# Mutating a nanobody against a bacterial Nudix hydrolase domain-containing protein

Exposed aromatic rings and leucines lie beside charged side chains at this site on a bacterial Nudix hydrolase domain-containing protein. A binder has to cover the greasy patches without leaving the nearby charges cut off from both water and polar partners.

Target sequence: MSESLYTHAGGIVIRFEDKRPQYLLVRSSTDMSCWIFPKGHIKPGESPEMAALREVREETGIIAEILSILCESNFAKETERVRVLYFVMRYRESGDALEDREVKWCGYEEAIATLSFDDAREILRKANAFFRSSL

Starting nanobody (VHH) sequence: EVQLVESGGGTVQPGGSLRLSCEVSGTGFVPFYMGWDRQAPGKQRELVATIVNGTITTYADSVKGRFAISRDKDKNTVYLEMNNLKPEDTAVYYCDVLALGAVNEEYDESWGQGTQVTVSS

The predicted pose of the binder on its target:
């Protein structure tokens, strides 16, 4: 059987404004009241890295560069296992999004307050720690 | 603030080798991302290679197997070893650094002035 470890991939995209990090958030397509990180299904023949970059671009219009694998987020649905691989990414440039979803750039504290789910907040804390690990 | 000193560019024949260096300095800053972009005439700037936290490396597909990025932690210097150079590698190469202030926790993005690499017969 298939050995795909991940069903989804996503990105924690960072840019710097006034020497402070800003994180890219997007409205959930299934529940527009929620803010999440951009993510989506990995397509057949697509690496998790390619999927994460593609989903970030399609959902937000942002063209980013992967800095590292960050973490995975796993949960079971009734009939399937959902495994998301998240990458920490650096903003490079803006392009056109393929989806009409609201996006926003948030500083760390604002992002913590804006994200709708505890697991997403934990992922954000890991992304913030990633940049500070060299201290 | 972070300061960069790039060196190592020049002119070589196809198949030749060069090593680019970027020495990073700055009181109170610790680099965590170091890398190289390049821009050929009339083309967009492109990512060539990165090293993150001194160990995580990435490369553009066009340079894999030919280029190697490394860091000297003692000298806070990033290197780009360029082997088997081709005319399409001709470009200005820019050092790219992200650093974090140890005390003020501010981020510093710095770009070099660029160093020319020319590959011609």
């Amino acid at each position: 059987m298939s050995e795909s470890l991940y069903t989804h991939a996503g990105g924690i995209v960072i840019r710097f404004e006034d020497k402070r990090p800003q994180y890219l958030l997007v409205r959930s397509s299934t529940d527009m009241s929620c803010w999440i990180f951009p993510k989506g299904h990995i397509k057949p023949g697509e690496s998790p890295e390619m999927a994460a970059l593609r989903e970030v671009r399609e959902e937000t219009g942002i063209i980013a560069e992967i800095l590292s694998i960050l973490c995975e987020s796993n949960f079971a649905k009734e009939t399937e296992r959902v495994r998301v691989l998240y990458f920490v990414m650096r903003y490079r440039e803006s392009g056109d999004a393929l989806e009409d979803r609201e996006v926003k750039w948030c500083g760390y504290e604002e992002a913590i307050a804006t994200l709708s789910f505890d697991d997403a907040r934990e992922i954000l804390r890991k992304a913030n720690a990633f940049f500070r690990s060299s201290l | 603030e972070v300061q960069l000193v790039e060196s190592g560019g020049g002119t070589v024949q196809p198949g030749g080798s060069l090593r680019l260096s970027c020495e990073v300095s700055g009181t109170g800053f610790v680099p965590f991302y170091m890398g190289w972009d390049r821009q050929a005439p009339g083309k967009q700037r492109e990512l060539v290679a990165t090293i993150v936290n001194g160990t995580i490396t990435t490369y553009a597909d066009s340079v894999k197997g030919r280029f190697a990025i490394s860091r000297d932690k003692d000298k806070n210097t990033v290197y780009l070893e360029m082997n088997n150079l081709k005319p399409e590698d001709t470009a200005v190469y820019y050092c790219d650094v992200l650093a974090l202030g140890a005390v003020n926790e501010e981020y510093d993005e710095s770009w070099g002035q660029g160093t020319q690499v020319t590959v011609s017969s």

All structures and binding outcomes here are computer predictions, and none has been measured. Residues are numbered sequentially along each chain, without an antibody numbering scheme. Every step mutates the nanobody, starting from the best design so far and being judged against it.

Step 1. E105L and Y107L put two leucines into CDR3. Glu105 forms a salt bridge with target Arg132, while Tyr107 rests against target Phe16, Pro21 and Phe131 and shares a backbone hydrogen bond with target Lys19. The modelled interface deteriorates sharply, and the starting design stays. No reliable binding pose emerges. Losing the charge pair, the broad ring or both could be responsible.

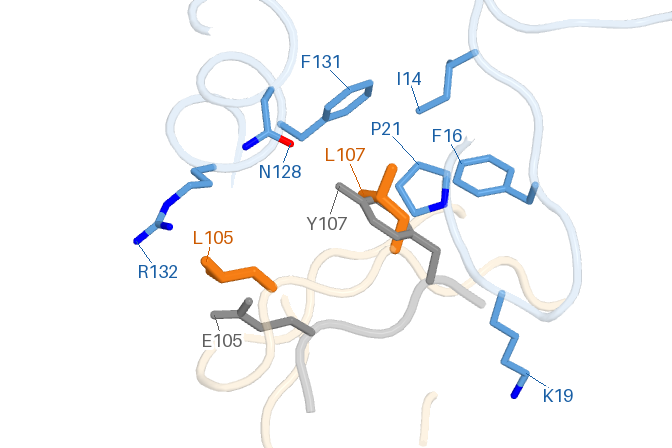
Y107L and E105L are shown near target Phe16, Lys19, Pro21, Phe131 and Arg132, with old side chains gray, new ones orange and target residues blue. Here and below, any dashes link polar atoms that lie close in one sampled model; the text counts only contacts that most of the models share.

Step 2. F32Y adds a hydroxyl to a CDR1 ring lying against target Phe131, and T58R lengthens a CDR2 residue that only grazes target Ile66. The pair comes out far behind in the prediction and is dropped. The nanobody cannot be placed with confidence. Burying a hydroxyl among nonpolar groups may be costly, but this step cannot separate the two mutations.

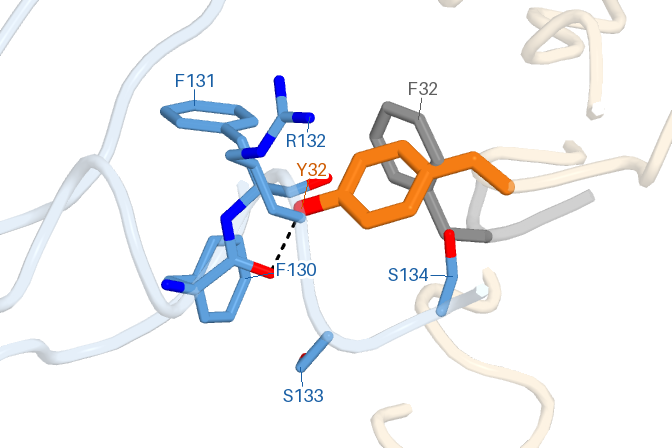
F32Y is shown beside target residues Phe130 through Ser134.

Step 3. N53K replaces a CDR2 asparagine that hydrogen-bonds to target Ser133. The mutation is expected to enhance affinity and is carried forward. Lys53 keeps that bond, lies along target Phe130 and also bonds to its backbone. Lysine's reach probably lets it make both nonpolar and polar contacts with this helix, outweighing lost packing of binder Val30 on target Ser134 and binder Leu100 on target Arg132.

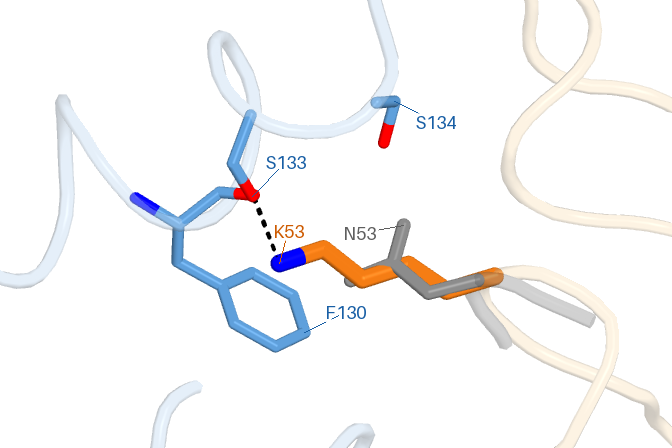
N53K is shown with target Phe130, Ser133 and Ser134.

Step 4. I56H alters a CDR2 residue that brushes target Leu67, Ser68 and Phe130, while Y107R replaces the ring contacting target Phe16, Lys19, Pro21 and Phe131. The calculation strongly disfavors the combination, so neither is kept. There is no trustworthy pose to inspect. A charged arginine plausibly suits this largely nonpolar patch poorly, although the histidine may contribute.

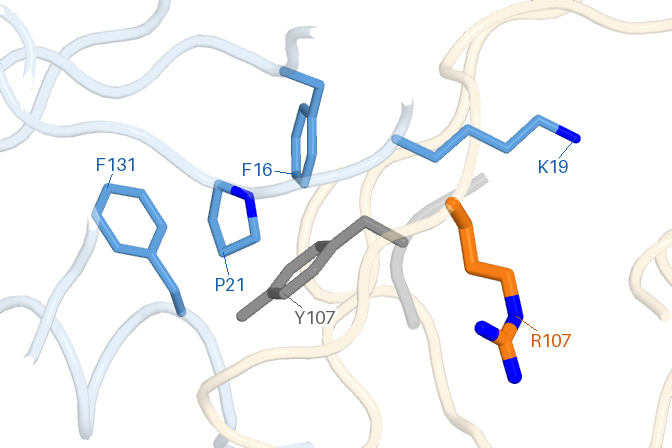
Y107R is shown among target Phe16, Lys19, Pro21 and Phe131.

Step 5. T58R and A102R place arginines at two marginal positions: Thr58 just reaches target Ile66, and Ala102 in CDR3 skims target Leu135. The modelled interface improves, and both join Lys53 in the best design so far. Arg58 now packs against Ile66, whereas Arg102 remains peripheral. That suggests the long chain at 58 supplies the gain, though neither mutation is isolated. It also casts suspicion on F32Y in step 2.

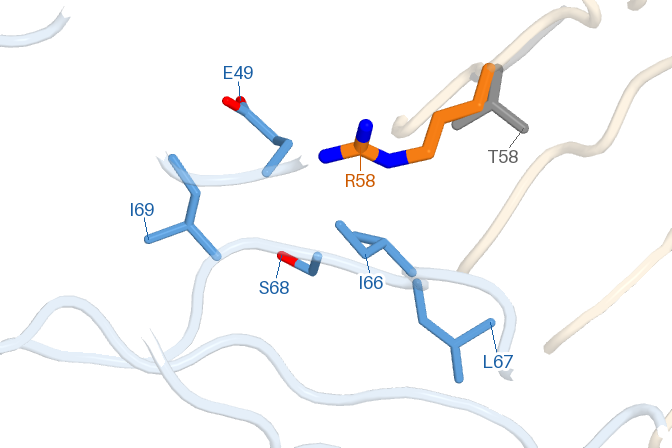
T58R is shown near target Glu49, Ile66, Leu67 and Ser68.

Step 6. F32Y and L98S introduce two hydroxyls. Phe32 now contacts target Phe131 and Ser134, and Leu98 in CDR3 sits against target Phe16 and Arg90. Together they are expected to reduce affinity greatly and are discarded. The pose is too uncertain to read. Tyr32 has now appeared in two heavy losses, but shrinking leucine to serine probably sacrifices nonpolar contact as well.

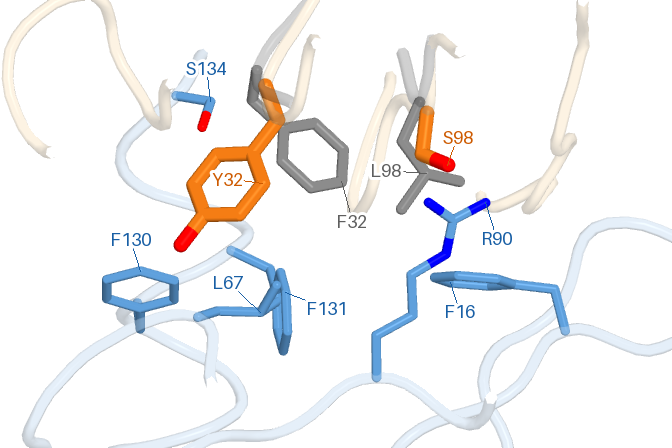
F32Y and L98S are laid onto the earlier design's pose, near target Phe16, Arg90, Phe131 and Ser134.

Step 7. Y33F removes the hydroxyl from a CDR1 tyrosine that hydrogen-bonds to target Glu65 and Arg90 and packs against both, along with target Leu67. This variant falls far behind in the prediction, and Tyr33 stays. Phe33 still touches Leu67 and Arg90 but loses both hydrogen bonds and its packing on Glu65. Binder Asp96 also loses a salt bridge with target Arg92. The hydroxyl appears to secure the ring within this charged cluster.

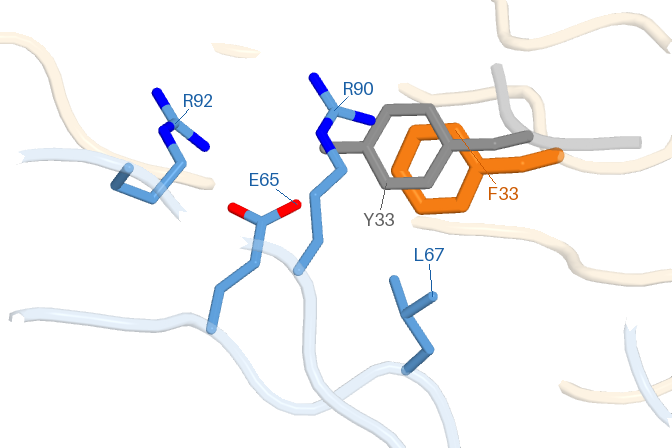
Y33F is shown with target Glu65, Leu67, Arg90 and Arg92.

Step 8. L98I moves the branch point of the side chain that meets target Phe16 and Arg90. Predicted affinity is essentially unchanged, so Leu98 remains. Ile98 touches the same two residues, suggesting that either aliphatic shape fits at this size.

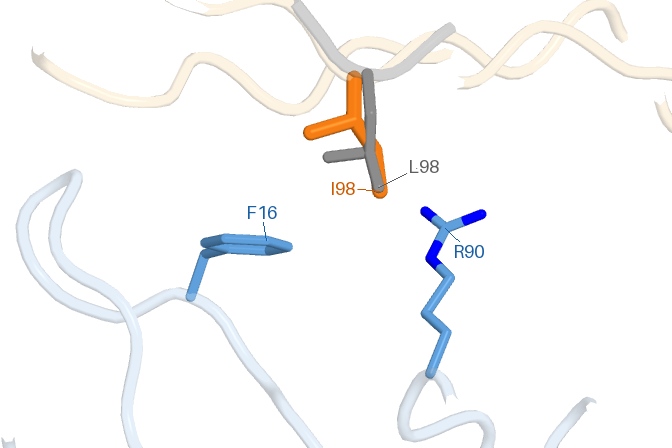
L98I is shown beside target Phe16 and Arg90.

Step 9. K53N restores asparagine where lysine engages target Phe130 and Ser133. Alongside it, E105G removes a side chain that pairs with target Arg132 and touches target Leu135. The mutations are expected to hurt and are set aside. Asn53 bonds to target Ser134 instead, and Gly105 offers Arg132 a backbone hydrogen bond in place of the salt bridge, while binder Leu100 regains contact with that arginine. Undoing step 3 could explain the loss, leaving the cost of glycine uncertain.

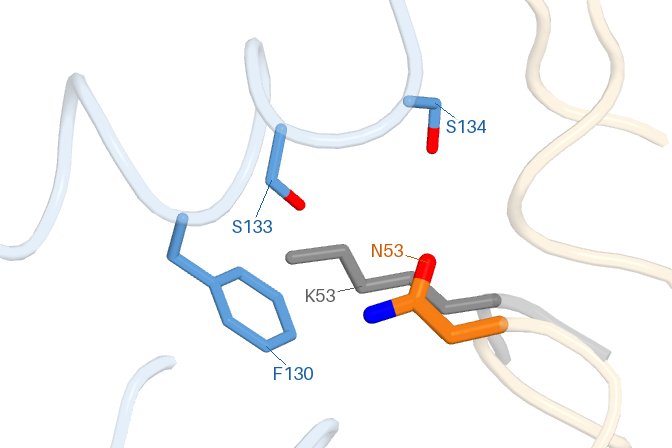
K53N is shown with target Phe130, Ser133 and Ser134.

Step 10. L100I reshapes a CDR3 residue resting on target Leu135. The two designs come out about level in the prediction, and Leu100 is retained. Ile100 keeps that contact and adds one with target Arg132, a reminder that an extra contact need not bring a gain.

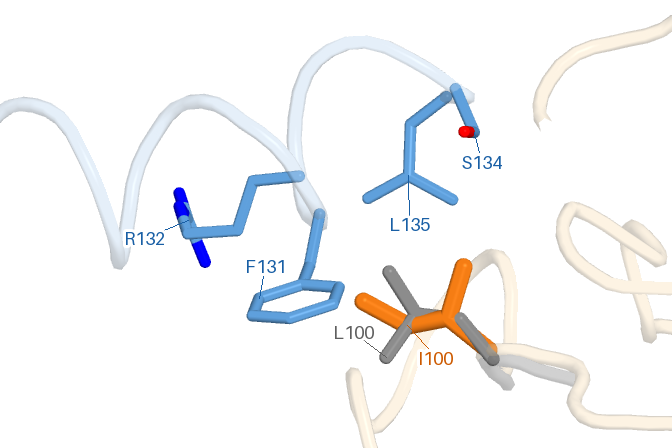
L100I is shown near target Phe131, Arg132, Ser134 and Leu135.

Step 11. F32N substitutes a small amide for the ring against target Phe131 and Ser134. The modelled interface deteriorates severely, so Phe32 stays. No dependable pose results, but this time the loss belongs to a single mutation. Taken with the two tyrosine variants, it suggests that this part of the target's helix prefers a wholly nonpolar ring.

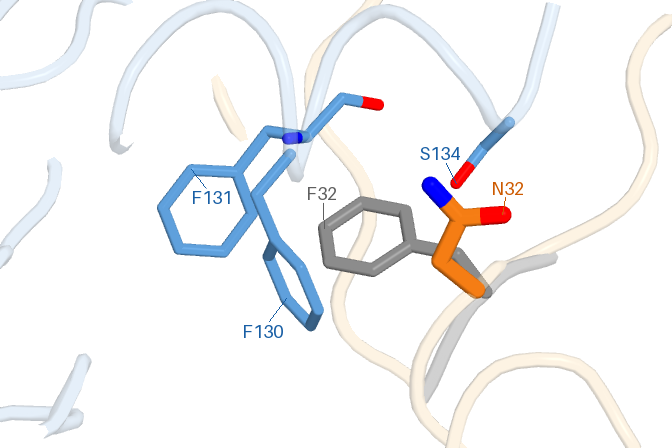
F32N is laid onto the earlier design's pose, beside target Phe130, Phe131 and Ser134.

Step 12. Y33H changes the ring that meets target Glu65, Leu67 and Arg90, and K53R changes the basic residue at target Phe130 and Ser133. The pair is heavily disfavored by the calculation and is not adopted. Arg53 reproduces lysine's contacts. His33 hydrogen-bonds to both Glu65 and Arg90 but packs only against Leu67. The smaller ring is the likelier culprit, which would mean that hydrogen bonds alone are insufficient here, though Arg53 cannot be cleared.

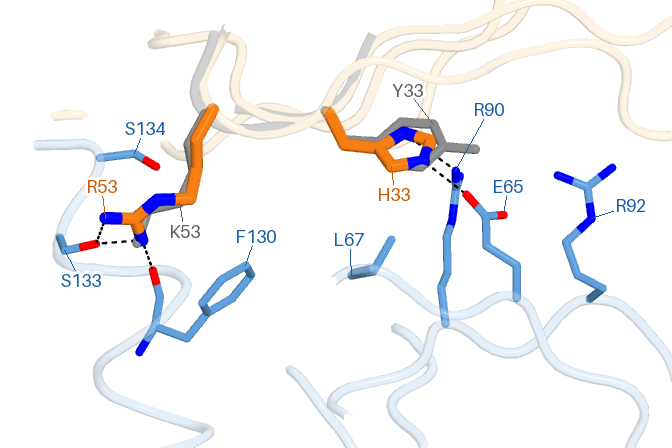
Y33H and K53R are shown with target Glu65, Leu67, Arg90, Phe130 and Ser133.

Step 13. L98F puts a ring where leucine contacts target Phe16 and Arg90. Affinity is expected to fall, and leucine is kept. Phe98 touches the same partners, but binder Asp96 loses its salt bridge with target Arg92, and binder Glu109 loses contact with target Phe16. Since isoleucine is tolerated, the extra bulk probably disturbs these neighbors.

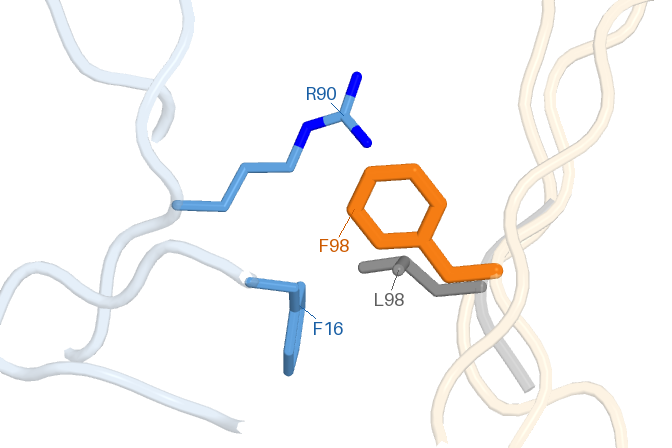
L98F is shown beside target Phe16 and Arg90.

Step 14. R102Y exchanges a charge for an aromatic ring at a position that only skims target Leu135. The calculation shows no real preference, and Arg102 stays. Tyr102 is just as peripheral, which supports the inference that Arg58 matters more in step 5.

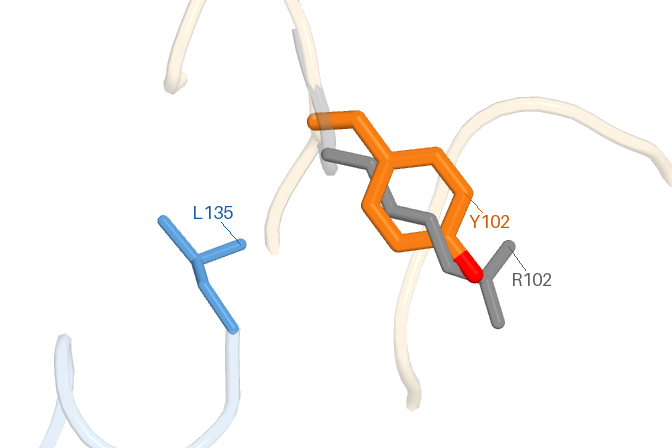
R102Y is shown near target Leu135.

Step 15. E106L and Y107W alter adjacent CDR3 residues. Glu106 lies against target Lys19, while Tyr107 covers target Phe16, Pro21 and Phe131 and bonds to the Lys19 backbone. This variant comes out ahead in the prediction, and both mutations are kept. Leu106 contacts target Lys19 and Arg20. Trp107 retains both phenylalanines and the backbone bond but gives up Pro21. Elsewhere, binder Phe32 gains contact with target Phe130, and binder Tyr33 loses its hydrogen bond to target Arg90. The broader ring may cover the aromatic patch better, and leucine may suit the hydrocarbon stems of the basic residues, but their contributions cannot be separated.

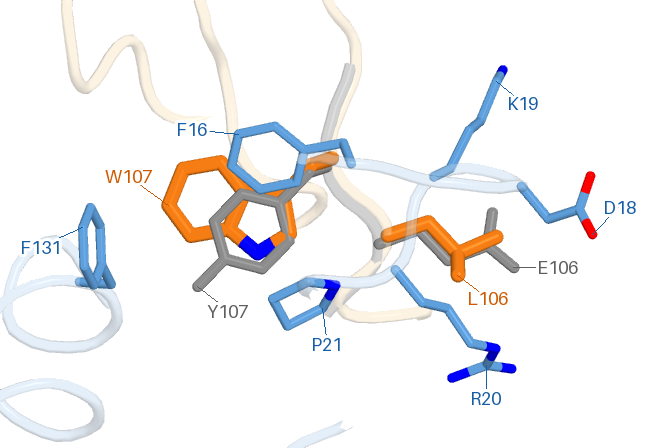
Y107W and E106L are shown among target Phe16, Lys19, Arg20, Pro21 and Phe131.

The best design overall carries N53K, T58R, A102R, E106L and Y107W. It comes out far ahead of the starting nanobody in the prediction, with a confidently modelled interface.

Final sequence: EVQLVESGGGTVQPGGSLRLSCEVSGTGFVPFYMGWDRQAPGKQRELVATIVKGTITRYADSVKGRFAISRDKDKNTVYLEMNNLKPEDTAVYYCDVLALGRVNELWDESWGQGTQVTVSS

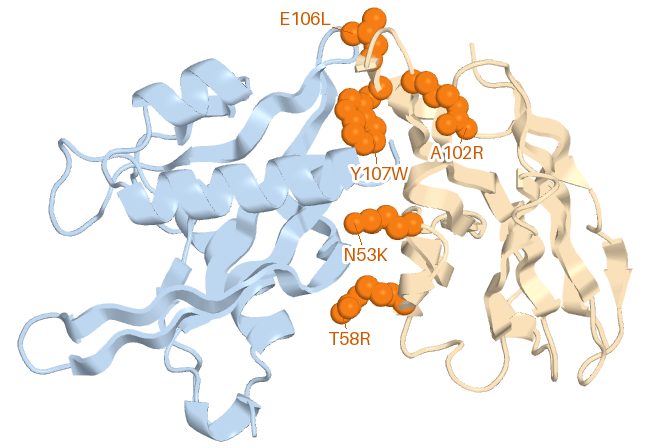
The whole final complex is shown with the target pale blue, the binder pale orange and the side chains that differ from the start as orange spheres.

Against this target, the predictions favor aromatic rings over its exposed phenylalanines: binder Phe32 against target Phe130 and Phe131, and a large ring at binder position 107 against target Phe16 and Phe131, best seen as tryptophan paired with Leu106. At the target's charged cluster of Glu65, Arg90 and Arg92, they favor binder Tyr33, which both packs on the glutamate and hydrogen-bonds to it. Binder Asp37, Asp96 and Glu109 supply salt bridges there, although no step tests them. Along CDR2, long side chains appear useful, with Lys53 reaching target Phe130 and Ser133, and Arg58 lying on target Ile66 and Leu67.

Leucine and isoleucine do about equally well in the calculation at binder positions 98 and 100, and position 102 seems permissive. The predictions argue against asparagine at 32, removing the hydroxyl at 33 and a bulky ring at 98. With less certainty, because the mutations come in pairs, they also argue against tyrosine at 32, histidine at 33, serine at 98 and nonaromatic residues at 107.